# Fitting a helical minibinder to hexulose-6-phosphate isomerase

The chemical problem at this site is that greasy side chains lie among charged and polar ones, across helices, strands and loops. A binder has to cover the nonpolar surface without stripping water from polar groups that then have no partner. The target is hexulose-6-phosphate isomerase from Spirochaetota, possibly just one domain of it, and the binder has 69 residues.

Target sequence: MSKLEKKIQKLLSQPNDIAYDELRYVLLGLGCVERNGGRGSHVVFVHSVTGERITVPVQKPVKRCYIVQVIKMFGLKEKYDEIAGRLS

Starting binder: NDRAFQLFFLLEFIKKKKVSRSKKRRWLRYAKRLFRDFVRYVKRNGLKEYEKKIKSIKEFIEELEKKLQ

A model of the two together, with the target as the first chain:
């Protein structure tokens, strides 16, 4: 199981919080690029192919509501099971 | 590394996103470029552990190409 897959499983357990660098790792691994939010209080992640975007506050650790938002935006719960089936 | 998962995730996203067929074709073209680069990397580095995943990704791309004809 890859490092990215392990971290996605961690997100899917919906912890109370996660280190910013762990969430960043997942978002970059999904194909996002990191952009400044313009005021320094937030970071914007934009998917380089689809243009899907999420804004995450610069806080350490990152709260569960943003974890849930990432899961929903990328459909990770549904897609992870299907992807795991194709990889087997 | 993580490239195989990234490709599967992108292909699933293309399959399920409610957008125009032409936009899906454009995204698929990009995914195919990423796939070609991944295959090249795997072959250069002798990473035989990825051969099964490469076959699965190729089949998924072909599935989507047929649907987006």
């Amino acid at each position: 199981m890859s490092k990215l897959e392990k971290k996605i499983q961690k997100l899917l357990s919906q912890p109370n919080d996660i280190a910013y660098d762990e969430l960043r790792y997942v978002l970059l691994g999904l194909g996002c690029v990191e952009r400044n939010g313009g005021r320094g209080s937030h970071v914007v992640f934009v998917h380089s192919v689809t243009g899907e975007r999420i804004t995450v506050p610069v806080q350490k650790p990152v709260k569960r509501c943003y974890i849930v938002q990432v899961i929903k935006m990328f459909g990770l719960k549904e897609k992870y099971d299907e992807i795991a089936g194709r990889l087997s | 590394n993580d490239r195989a998962f990234q490709l599967f995730f992108l292909l699933e996203f293309i399959k399920k996103k409610k957008v125009s067929r032409s936009k899906k074709r454009r995204w698929l073209r990009y995914a195919k470029r990423l796939f070609r680069d991944f295959v090249r990397y795997v072959k250069r580095n002798g990473l035989k552990e990825y051969e099964k995943k490469i076959k699965s990704i190729k089949e998924f791309i072909e599935e989507l190409e047929k649907k987006l004809q």

All structures and binding effects here are inferred by computation, and none has been observed experimentally. Each step makes replacements in the parent sequence, meaning the best binder so far, and is compared with it. The starting binder has no reliably modelled position on the target.

## 1. F5R and L10H

Together, F5R and L10H are expected to reduce affinity. Both swap hydrophobic side chains in the binder's first helix for more polar ones. Neither version docks convincingly, so contacts cannot explain the difference. The parent sequence stays.

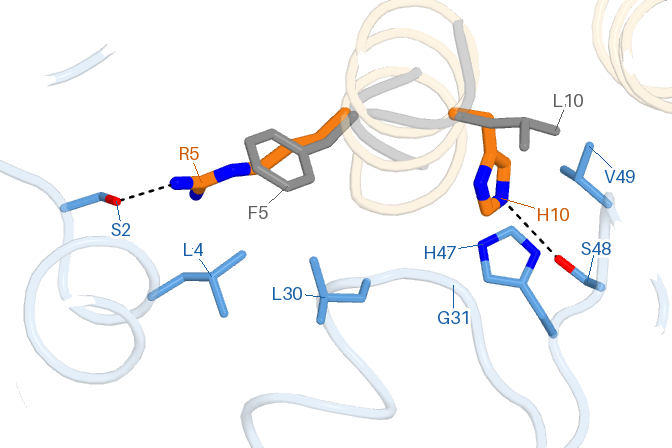
F5R and L10H near target L4, L30 and V49, with the old binder overlaid on the new pose, old side chains gray, new ones orange and target residues blue. These views use one predicted model apiece and draw its polar contacts as dashes; the text follows the consensus of the predictions, so the two can differ.

## 2. Q6H and Y30T

Q6H in the first helix and Y30T in the second are expected to leave affinity about the same. One introduces an imidazole and the other removes a large ring, but the binder's placement remains uncertain. Neither is kept.

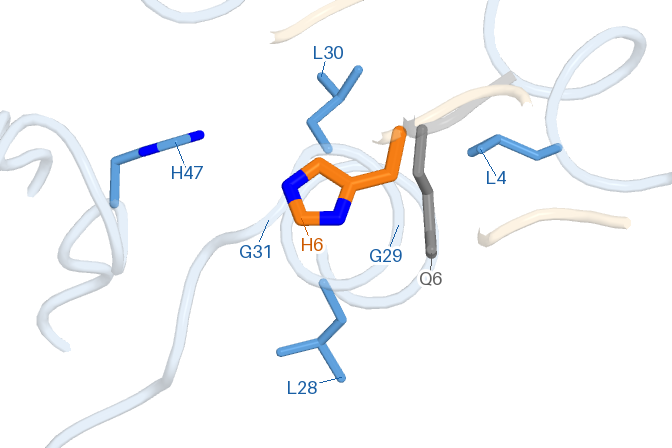
Q6H near target L28, G29, L30 and G31.

## 3. Q6A and E12L

This pair of first-helix replacements is expected to enhance affinity, and both enter the parent sequence. A credible pose now appears, with binder A6 grazing target G29 and binder L12 lying against target K79, E82 and I83.

Leucine suits isoleucine and the hydrocarbon stems of charged residues, whereas the old glutamate might have been repelled by target E82. That is plausible, but this step cannot separate the two replacements.

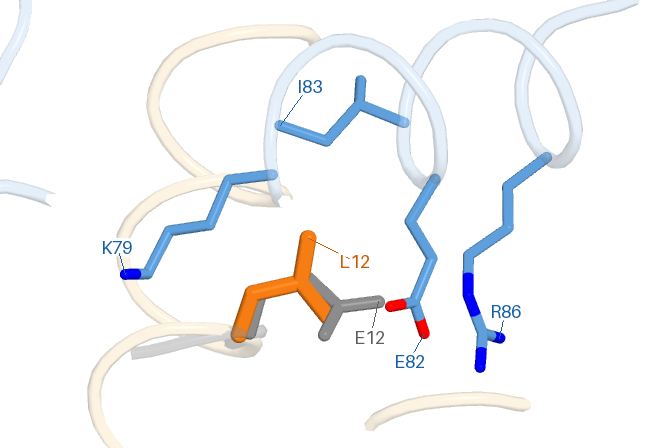
E12L with target K79, E82, I83 and R86.

## 4. N1L and K52A

A reduction in affinity is expected from N1L with K52A, so both are dropped. Binder N1, at the chain's tip, brushed target S2, and binder K52, in the third helix, hydrogen-bonded to the backbone of target S88. Neither new side chain keeps a stable contact.

Binder F5 gains target L30, but binder D2 loses target Y25 and binder F9 loses target I83. The missing hydrogen bond may be only part of the cost.

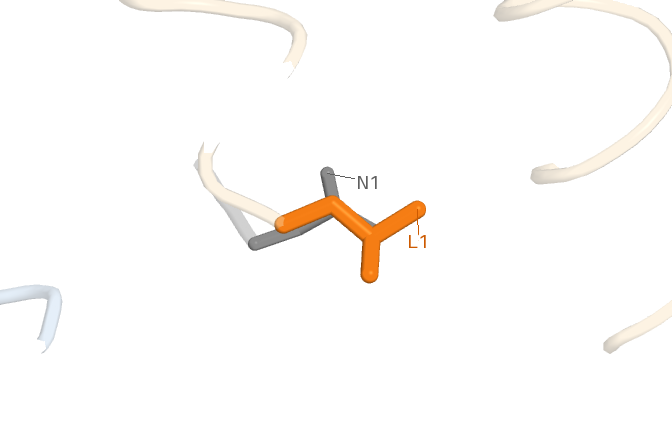
N1L, with no target residue near enough to be drawn.

## 5. F9Y

F9Y is expected to enhance affinity greatly and is carried forward. In the first helix, binder F9 sat among target L30, F74, L76, K79 and I83. Tyrosine keeps L30, F74 and K79 while adding hydrogen bonds to target E52 and the backbone of target F74.

The likely lesson is that this hydrophobic pocket has a polar edge that a hydroxyl can satisfy. Binder F5 also gains target L30. The improvement comes even though binder K17 loses its salt bridge to target E52 and binder W27 loses its hold on target V49.

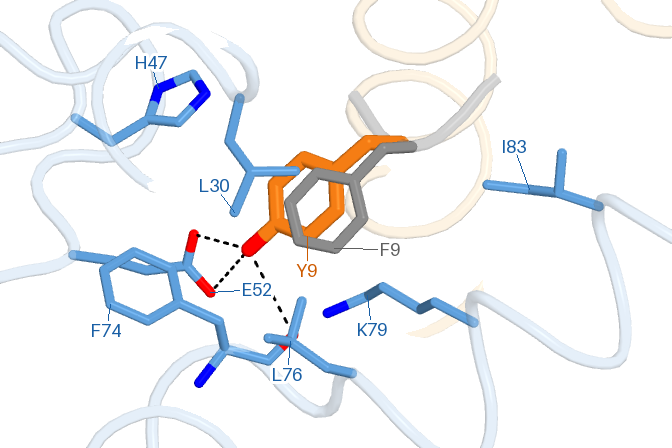
F9Y among target L30, H47, E52, F74, L76, K79 and I83.

## 6. A6Q

Restoring glutamine with A6Q is expected to make little difference to affinity, so alanine stays. Binder A6 only skimmed target G29 and L30. Glutamine rests against both, reaches target G31 and hydrogen-bonds to the G29 backbone, while binder D2 loses a hydrogen bond to the backbone of target L4.

These changes may cancel. The result also suggests that E12L mattered more than Q6A in step 3, although the background has since changed.

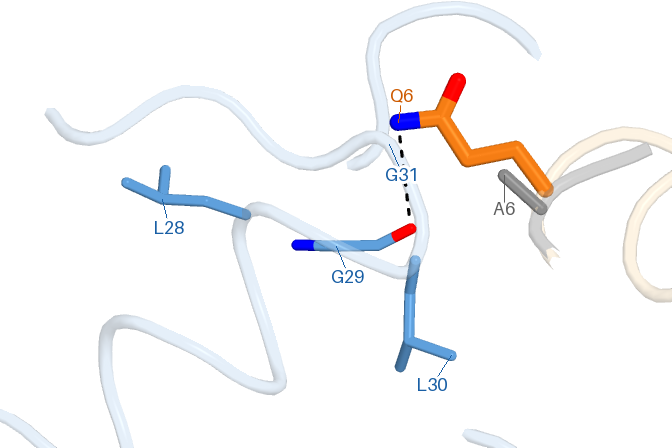
A6Q beside target L28, G29, L30 and G31.

## 7. Y30T

On its own, Y30T is expected to enhance affinity, and it joins the parent sequence. Both side chains contact target V49 from the binder's second helix, so the contacts do not explain the gain. Perhaps the compact threonine fits more easily against that loop. In step 2, this replacement was paired with another in a binder that had no settled pose, which may have hidden its value.

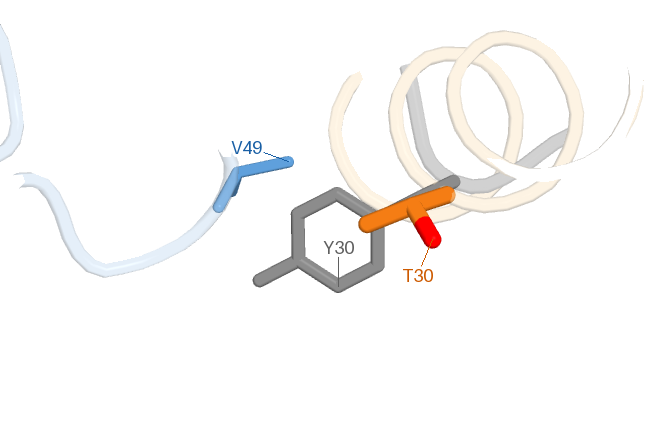
Y30T next to target V49.

## 8. Y9F

Removing the hydroxyl with Y9F is expected to reduce affinity, and tyrosine is retained. The ring still meets target L30, F74 and K79, but loses target H47 and the hydrogen bond to target E52. Binder K17 regains its salt bridge to E52, and binder W27 settles against target V49 and T50. These apparently do not make up for the hydroxyl.

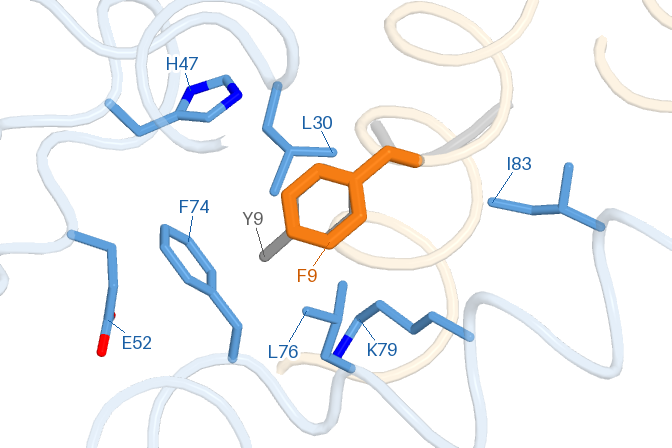
Y9F with target L30, H47, E52, F74 and K79.

## 9. E63R

The charge reversal E63R is expected to reduce affinity and is discarded. Binder E63, in the third helix, formed a salt bridge with target R86, whereas arginine finds no lasting partner. Replacing an attraction with a like charge is the probable cause.

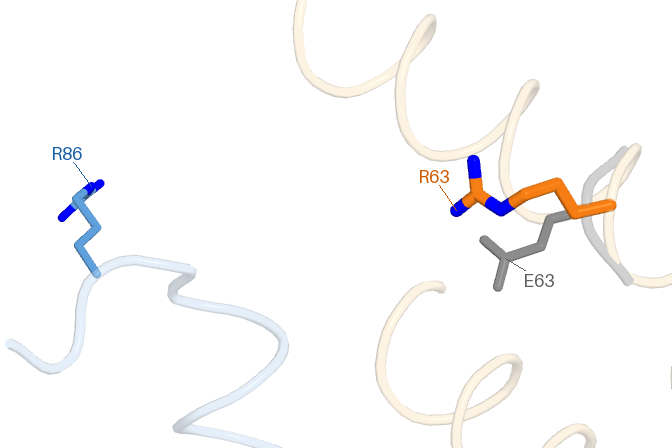
E63R near target R86.

## 10. L12Y and F60D

With L12Y and F60D, affinity is expected to fall sharply, and the parent sequence is unchanged. Binder L12 had covered target K79, E82 and I83, and binder F60, in the third helix, had leaned on target R86. The variant no longer has a dependable pose. Tyrosine may be too bulky, or aspartate a poor substitute for a broad nonpolar face, and either could be responsible.

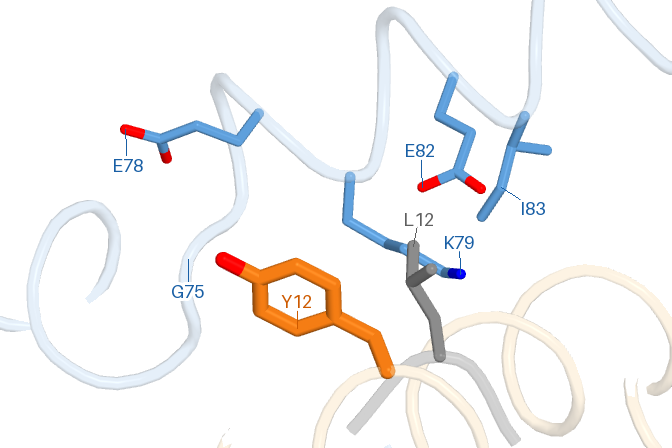
L12Y near target E78, K79, E82 and I83.

## 11. F5Y

F5Y is expected to reduce affinity, so phenylalanine remains. Binder F5, in the first helix, nestled among target L4, E5, I8, L30, Y80 and I83. Tyrosine keeps most of these, trading Y80 for L87, but makes no hydrogen bond to the target.

Compare binder position 9, where the same added hydroxyl finds partners. Here it probably pays the cost of leaving water and gets little back.

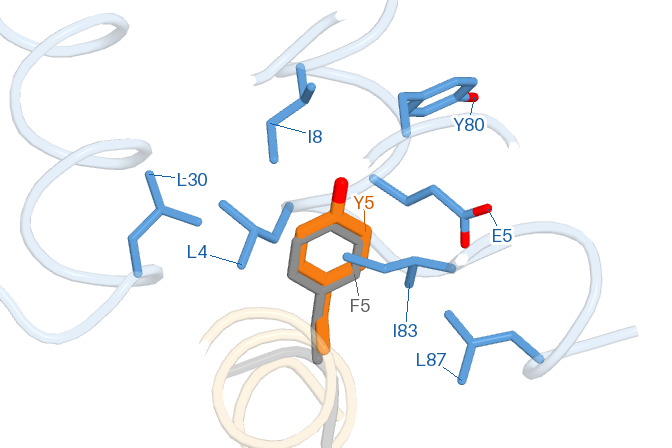
F5Y among target L4, E5, I8, L30, Y80, I83 and L87.

## 12. F13M and E63D

Affinity is expected to decline with F13M and E63D, and neither is adopted. In the first helix, binder F13 lay against target T50 and E52, while methionine meets target H47 and T50. Binder D63 loses the salt bridge to target R86, presumably because aspartate is too short.

Binder K17 pairs with target E52 and binder W27 contacts target V49, without rescuing the design. The loss cannot be assigned to either replacement alone.

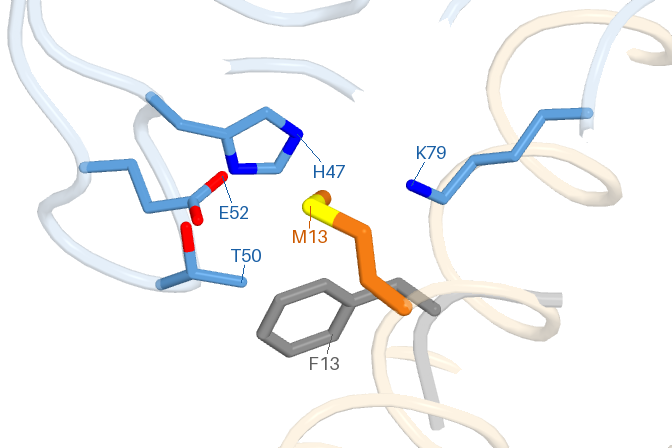
F13M with target H47, T50, E52 and K79.

## 13. L34A

L34A is expected to reduce affinity severely and is rejected. Binder L34, in the second helix, had only a glancing contact with target V49, which alanine loses. That hardly explains so large an effect. The leucine may help hold the binder's own helices together.

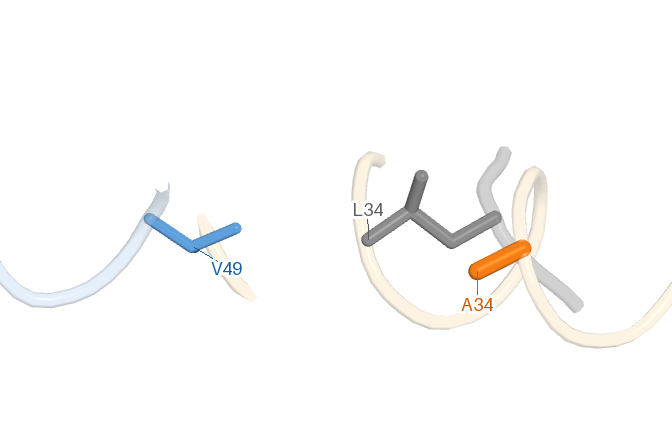
L34A near target V49.

## 14. W27Y and F60D

A large reduction in affinity is expected for W27Y with F60D, so the parent sequence stands. In the second helix, binder Y27 contacts target V49 and T50 more fully than tryptophan did. Binder D60 replaces the ring's packing against target R86 with a salt bridge, but binder E63 loses its own bridge to that arginine.

Binder F5 gains target L87, and binder K15 is no longer close to the like charge of R86, yet neither saves the design. Both variants containing F60D fare much worse, which casts suspicion on it without isolating it.

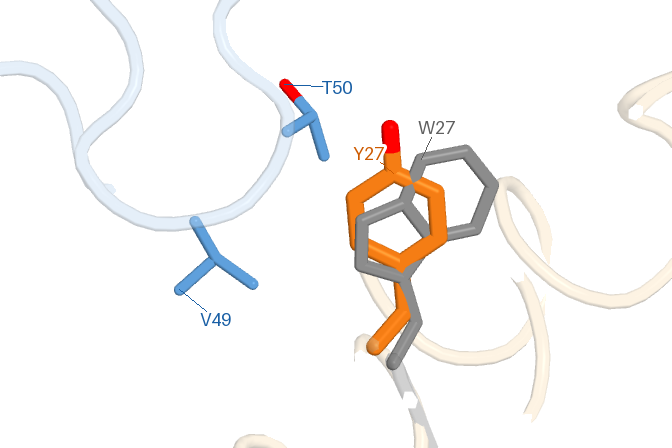
W27Y beside target V49 and T50.

## 15. D2N and F8G

D2N and F8G, both in the first helix, are expected to enhance affinity and are kept. Binder D2 contacted target L4. Asparagine keeps that contact, adds target G29 and hydrogen-bonds to target Y25. Binder F8 had covered target I83, R86 and L87, whereas glycine just brushes I83.

Meanwhile, binder F5 and I57 gain target L87 and binder Y9 gains target I83, though binder K16 loses a salt bridge to target E82. Removing the ring may let its neighbours seat better, but the asparagine could equally account for the gain.

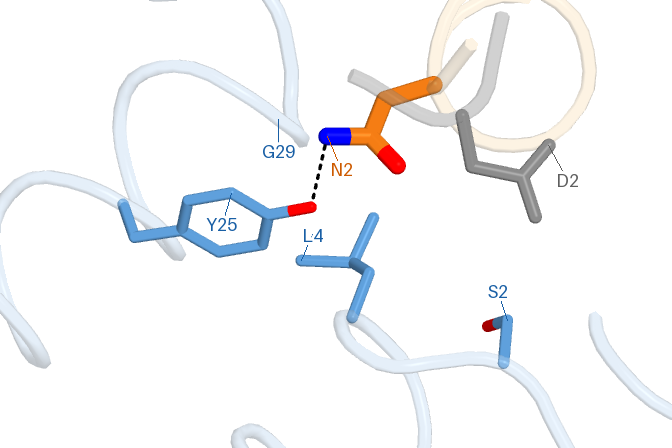
D2N with target S2, L4, Y25 and G29.

## 16. L10Y

L10Y is expected to reduce affinity drastically, and leucine stays. Binder L10, in the first helix, rested against target V49, and with tyrosine the complex cannot be modelled reliably. There may be no room for a rigid ring beside this loop. The histidine in step 1 fits that idea, though it was not tested alone.

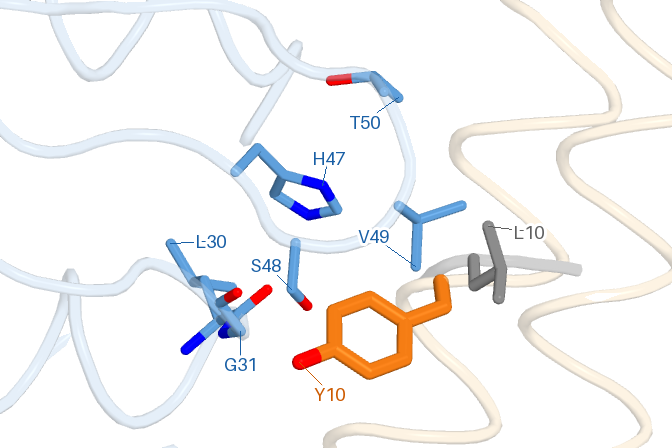
L10Y near target L30, G31, H47, S48, V49 and T50.

## 17. Y9F

In the updated parent sequence, Y9F is again expected to reduce affinity and is not kept. Phenylalanine preserves contacts with target L30, H47, F74, K79 and I83, but gives up the hydrogen bonds to target E52 and the F74 backbone.

Binder K16 and K17 form salt bridges to target E82 and E52, respectively, and binder F13 reaches target K79, while binder F5 loses target L87. The hydroxyl once more seems worth more than the contacts that replace it.

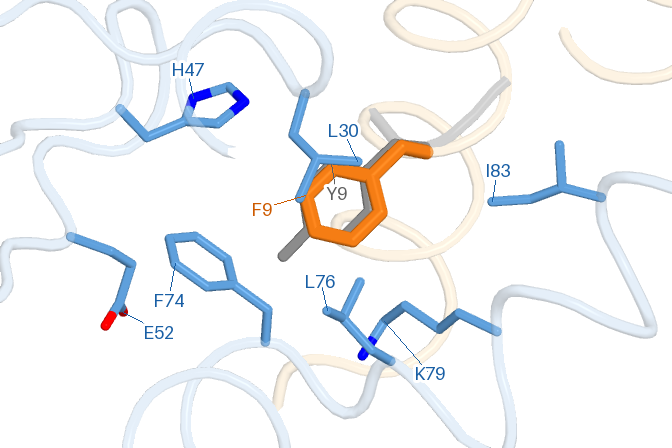
Y9F among target L30, H47, E52, F74, K79 and I83.

## 18. A4I

No appreciable change in affinity is expected from A4I, so alanine remains. Either side chain in this first-helix position only grazes target L87, suggesting that the extra bulk covers little useful surface.

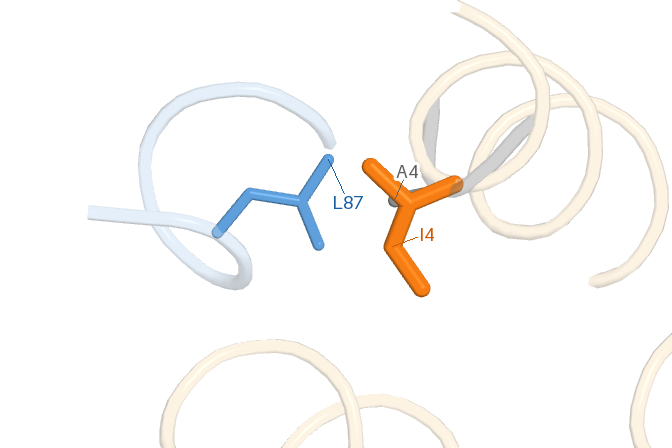
A4I near target L87.

## What this target wants from a binder

The best design comes from step 15 and carries D2N, Q6A, F8G, F9Y, E12L and Y30T. It has a confidently modelled interface and is expected to have much higher affinity than the starting binder.

Final binder: NNRAFALGYLLLFIKKKKVSRSKKRRWLRTAKRLFRDFVRYVKRNGLKEYEKKIKSIKEFIEELEKKLQ

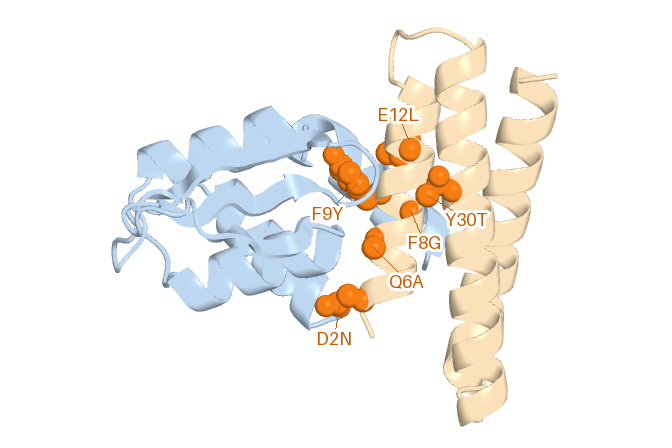
The whole final complex, with the target pale blue, the binder pale orange and side chains that differ from the start shown as orange spheres.

The predictions favor an interface carried mainly by the binder's first helix. Position 5 prefers phenylalanine to tyrosine in the patch around target L4, I8, L30, Y80 and I83. Position 9 prefers tyrosine, whose hydroxyl reaches target E52 and the F74 backbone. Leucines at binder positions 10 and 12 suit target V49 and the K79/E82/I83 surface, respectively, while binder F13 covers target T50 and E52. Binder N2 and G8 are supported only as a pair, and positions 4 and 6 tolerate the alternatives tried on their own.

In the second helix, the models favor a small threonine at 30 and keeping leucine at 34. In the third, they favor phenylalanine at 60 and glutamate at 63, both engaging target R86. Binder S56 also hydrogen-bonds to that arginine's backbone, and binder K53 and I57 contact target L87, though these were never varied.

The predictions argue against an unpartnered hydroxyl at binder position 5, a bulky ring at 10, alanine at 34 and a positive charge at 63. Tyrosine at 12 and aspartate at 60 or 63 are also suspect, but were tested only alongside other replacements.